Side-chain edits to a minibinder against a nitroreductase/quinone reductase family protein

The target is a nitroreductase/quinone reductase family protein from Erythrobacteraceae, possibly a single domain of it.

Target sequence: MTDESAHETAVRNNLAAHRQSYISSGGIRGHLMDGEPLRDGVRFNPMLLLRSKGCKSGRYFVTPLMYGNYGGEIVVAASFGGADVDPAWYLNLAANGDLAVQVATQAFSAGWREPQGEERAAVWAYMDGVSPYYAKYRAMTSREIPLVMILLREEIPVFAE

Starting binder, 75 residues: QDAEESLKEIAEELEKKLEYLRKQGMSFYEIQSILAKIVVDFYKSIDPDDFDPEFVQKIIFLYEEVFELYEKSRR

The two are predicted to dock like this:
Amino acid sequence: MTDESAHETAVRNNLAAHRQSYISSGGIRGHLMDGEPLRDGVRFNPMLLLRSKGCKSGRYFVTPLMYGNYGGEIVVAASFGGADVDPAWYLNLAANGDLAVQVATQAFSAGWREPQGEERAAVWAYMDGVSPYYAKYRAMTSREIPLVMILLREEIPVFAE
Amino acid sequence: QDAEESLKEIAEELEKKLEYLRKQGMSFYEIQSILAKIVVDFYKSIDPDDFDPEFVQKIIFLYEEVFELYEKSRR
């Protein structure tokens, strides 16, 4: 357990099961996730599936993420539970560009950008209202946790295994 | 106020908002995001001492039923 707490293991396993339910139902299930077992007192997490392309492998990876809606743009945080390293989905995105997201029963190709300066501060203030855990995650690391604004483009088929 | 009354209130709120947003011509994605936020905000407004763990699962089930019916109607 030197690298990962029992809580972190439970979170990862629960997210994997949630991902499977989201995908296998075509998004009928999974858009709202009960976070109680994973995040003390946090319930009803709106979730999307983010598809990124492995920068070396070229394979697609689908990651369930909590998201916000800021001024019509989807917002996700590369918080990785407060870890000192960026999550793989963010590193892939930063290395090679385009992404796709699935929100419940609809999936889209998408563009993305990182807010800077005053906009970044405003988006973080909004995200702190979405979940109290973001402030905790930022306190756990000196890493500047990236925020990613997502702009939906064309509708595509929902993700499959 | 009991769990059944609260479920009725959130069900009515979701259905009313869905109909309003459809009339405004919003995309299905935008509607999903707004309805999810209504559920989140409703949960945040509940006194923690009134909280019933099974209530959360009933709300999620209700939300999923509403979206499943809407999805079928738009196809």

Every structure here is predicted, and every binding outcome is computed from those structures rather than measured.

E71K, in binder helix 3, is predicted to be detrimental to binding relative to the parent, which for now is the starting design. The edit reverses a charge, but neither sequence settles into a reliable position on the target, so contacts cannot explain the difference. E71 stays.

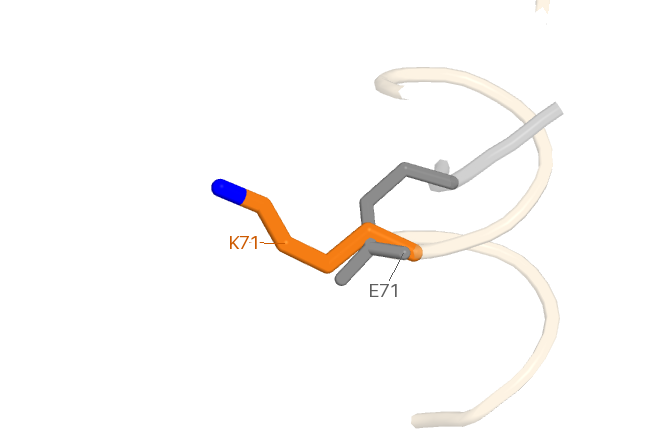
E71K, with the old binder laid onto the new pose, the old side chain gray, the new one orange and no target residue (blue in close-ups) near enough to draw. Here and below, any dashes link polar atoms that lie close in one sampled model; the discussion ignores those that don't recur across predictions.

K44L, in helix 2, is likely a setback in predicted binding. A charged, flexible side chain becomes a hydrophobic one, and the binder's placement remains too uncertain to suggest why this hurts. The parent keeps K44.

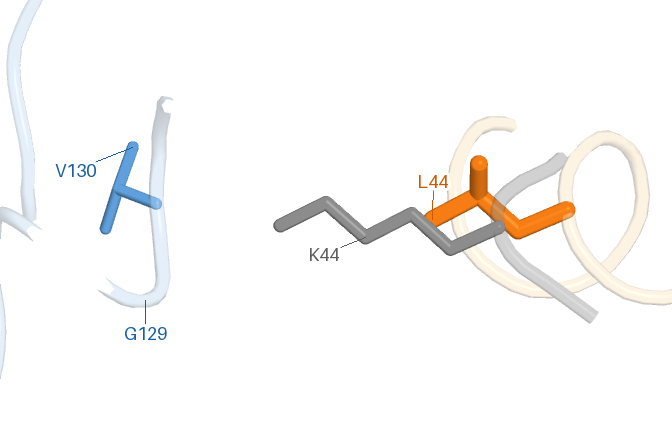
K44L with target residues G129 and V130.

Once I60M is in helix 3, affinity is expected to be lower. Methionine is as large as isoleucine but unbranched and more flexible. With no dependable docking before or after, the loss cannot be tied to any contact, and the edit is dropped.

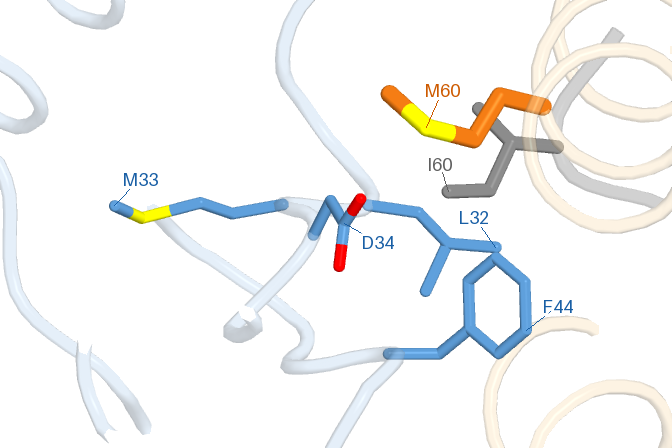
I60M with target residues L32, M33, D34 and F44.

The E64L variant is modelled to perform worse than the parent. Replacing this helix 3 acid with a hydrophobic side chain leaves the binding mode unresolved, so again there is no structural explanation. E64 remains.

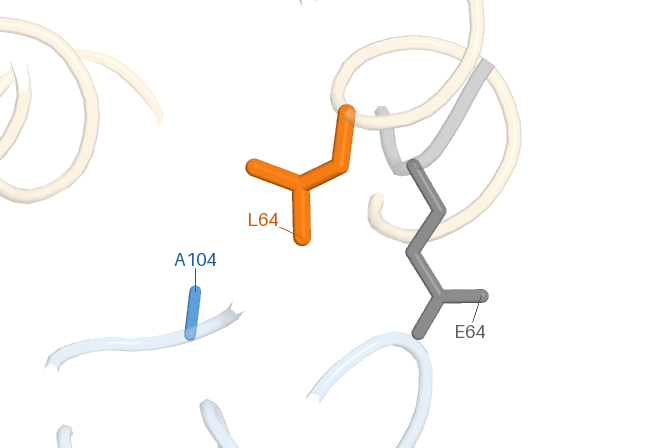
E64L, with the old binder laid onto the new pose, beside target residue A104.

Consider S33Y, in helix 2, which improves predicted binding. With serine the binder has no convincing placement; with tyrosine it has one. The ring lies against target P46, Y67, G68 and N69, and the residue hydrogen-bonds to target Y126. Tyrosine offers a broad face and a polar tip well beyond serine's reach, which plausibly anchors the helix. This variant becomes the parent.

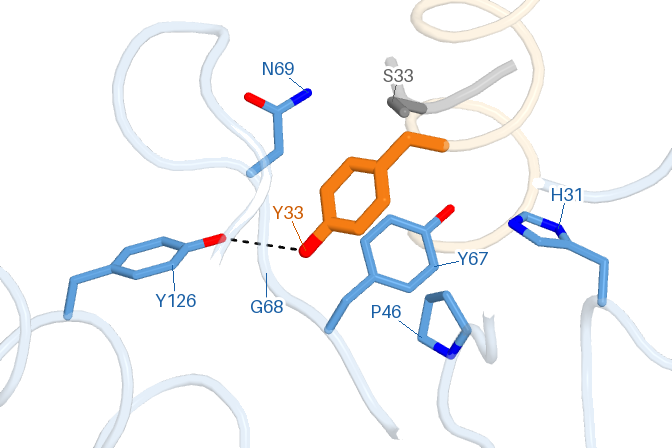
S33Y with target residues H31, P46, Y67, G68, N69 and Y126.

E68L, in helix 3, is likely detrimental to binding in the model. Both glutamate and leucine rest against target I28. Leucine might seem the natural partner for an isoleucine, but it gains no new neighbor, and the contacts do not account for the decline. E68 is kept.

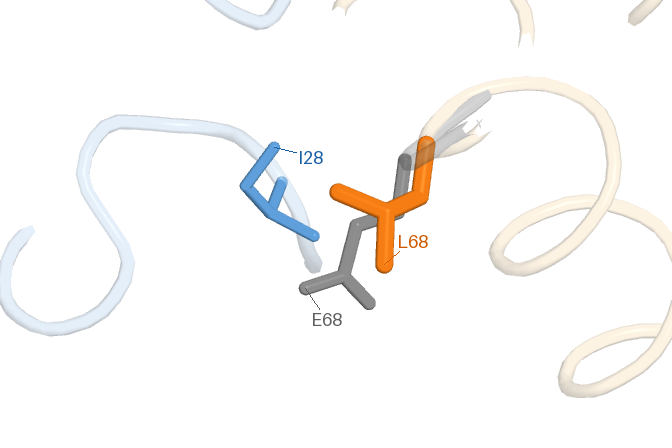
E68L with target residue I28.

I60M, now tried with Y33 present, is a predicted setback. Binder I60 sits against target D34 and F44, whereas methionine keeps F44 and trades D34 for L32. That looks like a reasonable hydrophobic exchange, so the cost may lie in shape, with the flexible chain fitting less snugly than the branched one. Isoleucine stays.

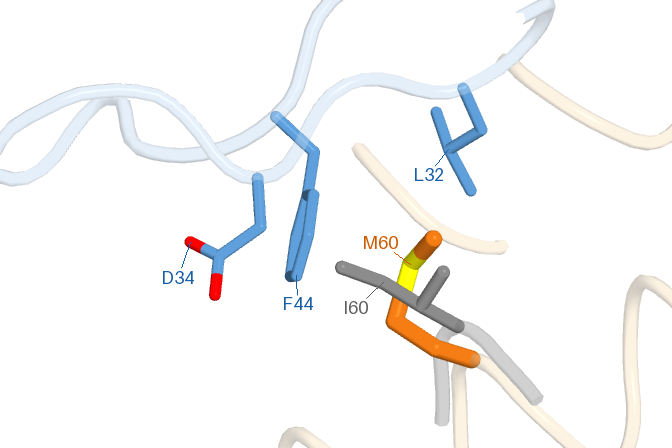
I60M with target residues L32, D34 and F44.

With E68K in the sequence, computed affinity falls. Lysine still meets target I28, but the interface shifts elsewhere. Binder K37 gains target P46, while binder Y43 and V56 lose target R43 and binder I59 loses target F44. Both leucine and lysine remove the negative charge at 68, so that charge may matter, although no salt bridge is seen. The parent is unchanged.

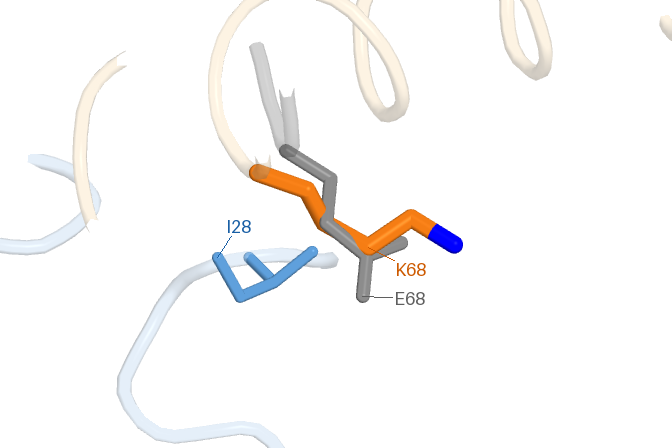
E68K with target residue I28.

The A36M variant, edited in helix 2, is predicted to perform worse than the parent. Alanine touches target P46, and methionine reaches L32 as well. However, binder Y33, one helical turn away, loses its contacts with target P46 and G68. The longer side chain probably disturbs the seating of that tyrosine, and A36 is retained.

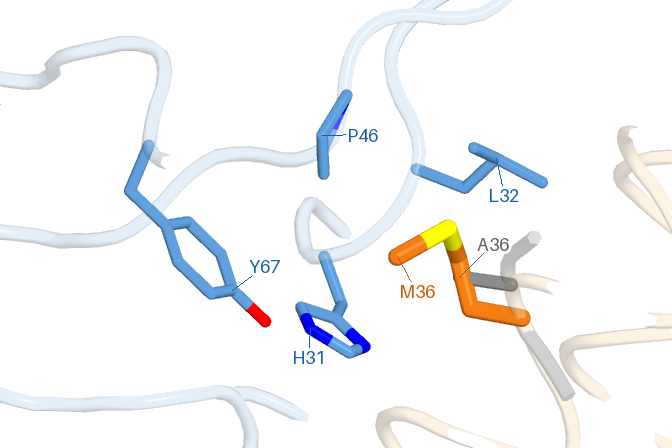
A36M with target residues H31, L32, P46 and Y67.

Next is E71T, which tends to worsen modelled binding. Binder E71 lies along target I28 and T105 and hydrogen-bonds to T105. Threonine only grazes the pair and loses the bond. It is also polar, but it seems too short to span the gap, so the glutamate stays.

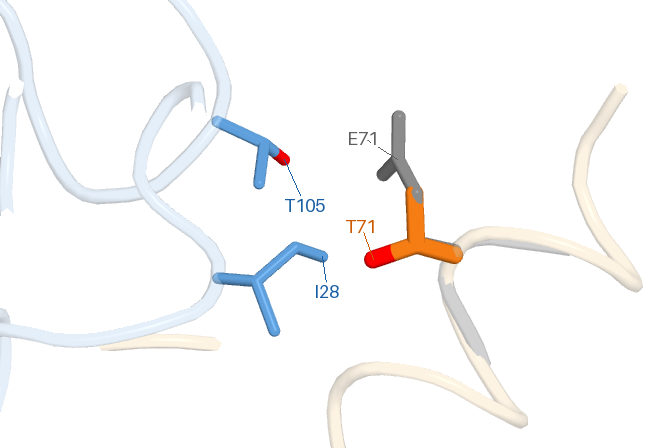
E71T with target residues I28 and T105.

F28Y, in helix 2, is expected to be detrimental to binding relative to the parent. Either ring contacts target Q106, and the added hydroxyl finds no hydrogen-bond partner on the target. Binder A36 also loses target P46. An unpaired polar group may be costly here, though the contacts do not settle the cause. F28 remains.

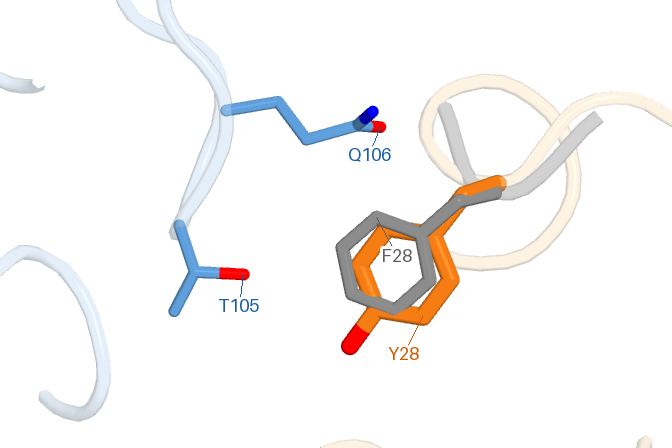
F28Y with target residues T105 and Q106.

I60A is likely a large setback for predicted binding. Isoleucine contacts target D34 and F44, but with only a methyl group in its place, the whole binder can no longer be positioned with confidence. This suggests that hydrophobic bulk at 60 helps hold the complex together, and the edit is discarded.

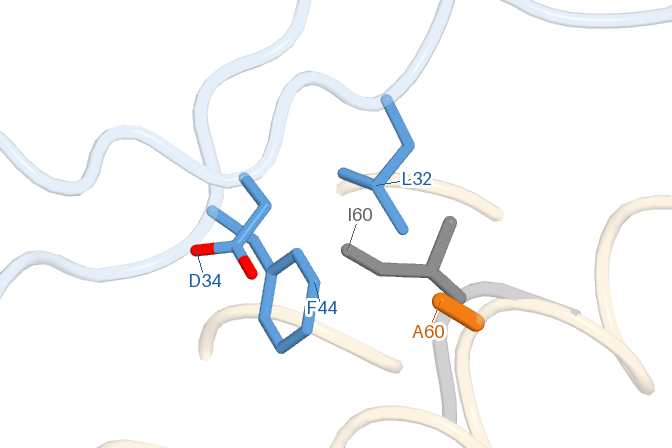
I60A with target residues L32, D34 and F44.

Once I60F is in place, affinity is predicted to be lower. Phenylalanine keeps target D34 and F44 and adds L32, so lost contacts are not the explanation. Taken with methionine and alanine, it suggests that the site prefers isoleucine's compact, branched shape, and that touching more residues need not mean a better fit. I60 stays.

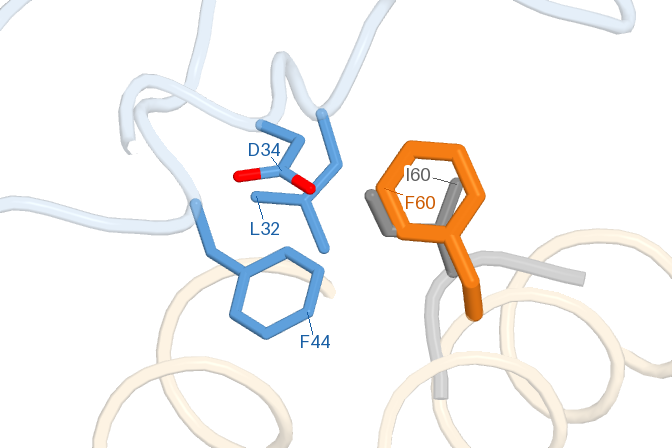
I60F with target residues L32, D34 and F44.

In the model, the Y29Q variant performs about on par with the parent. This helix 2 tyrosine contacts target I74, V103 and L152 and has a backbone hydrogen bond with Q106. Glutamine keeps V103 and L152 but gives up I74 and the bond, and binder A36 loses target P46. The retained contacts may be the ones that matter most. With no gain, the parent keeps Y29.

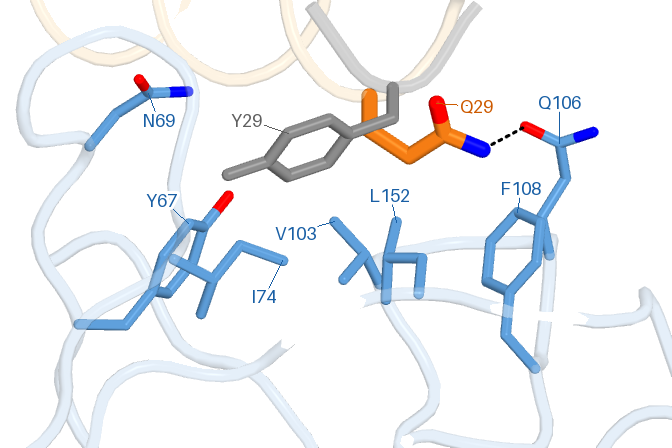
Y29Q with target residues Y67, N69, I74, V103, Q106, F108 and L152.

Take Q32A, also in helix 2, which tends to improve computed binding. Glutamine brushes target H31, V103, A104, T105 and Q106 without engaging any firmly, and alanine lightly meets just H31 and A104. Removing a long polar side chain that makes no hydrogen bond to the target may relieve crowding, and alanine also favors a helix. Binder A36 loses target P46 here too, so that contact appears dispensable. This variant, carrying Y33 and A32, becomes the parent.

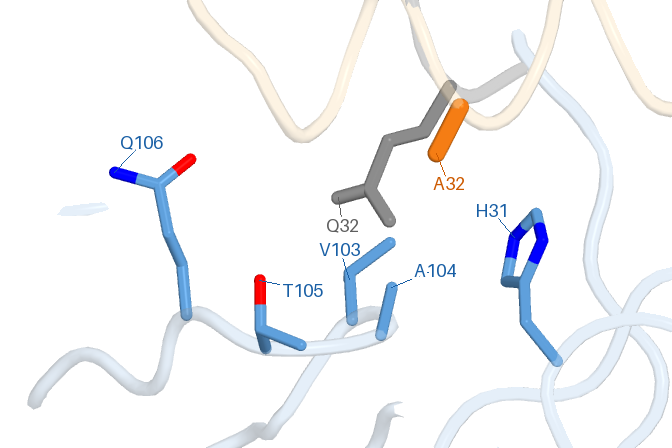
Q32A with target residues H31, V103, A104, T105 and Q106.

V40I, in helix 2, is predicted to be strongly beneficial relative to the parent. Valine and isoleucine both press against target F44, but isoleucine brings an extra carbon to the aromatic ring. New contacts appear farther away: binder F28 with target T105, binder A32 with target H31, and binder F67 with target I28. A better fit at F44 may let both helices settle more closely, and the edit is kept.

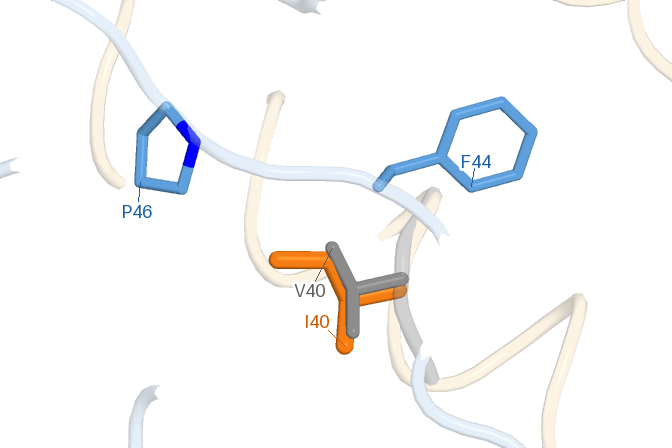
V40I with target residues F44 and P46.

The best design overall carries S33Y, Q32A and V40I. It is predicted to bind far better than the starting design, with a confidently modelled interface.

Final binder: QDAEESLKEIAEELEKKLEYLRKQGMSFYEIAYILAKIVIDFYKSIDPDDFDPEFVQKIIFLYEEVFELYEKSRR

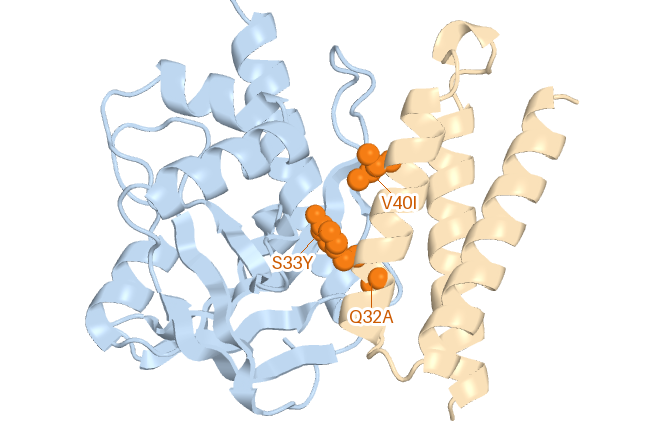
The whole final complex, with the target pale blue, the binder pale orange and the side chains that differ from the start as orange spheres.

The predictions favor a hydrophobic cluster around target F44, supplied by binder V39, I40, Y43, V56, I59 and I60. Isoleucine is preferred to valine at 40, and to methionine, phenylalanine and especially alanine at 60. They also favor tyrosine at binder 33, lying against the target's P46 and Y67 to N69 and hydrogen-bonding to Y126 and the N69 backbone. Small side chains suit its neighbors, with alanine preferred at both 32 and 36.

Along the target stretch from V103 to Q106, the predictions favor phenylalanine over tyrosine at binder 28, while 29 accepts tyrosine or glutamine. In helix 3 they favor glutamate at 71, long enough to bond with target T105, and keeping the glutamate at 68. Binder Q57 and Y63 hydrogen-bond to target D34 and H31, and binder F67 covers target I28, H31 and A104, though these positions remain untested. The changes to avoid, on this computed evidence, are hollowing out position 60, crowding Y33 with bulky neighbors, and swapping the helix 3 glutamates for the hydrophobic, basic or shorter side chains tried here.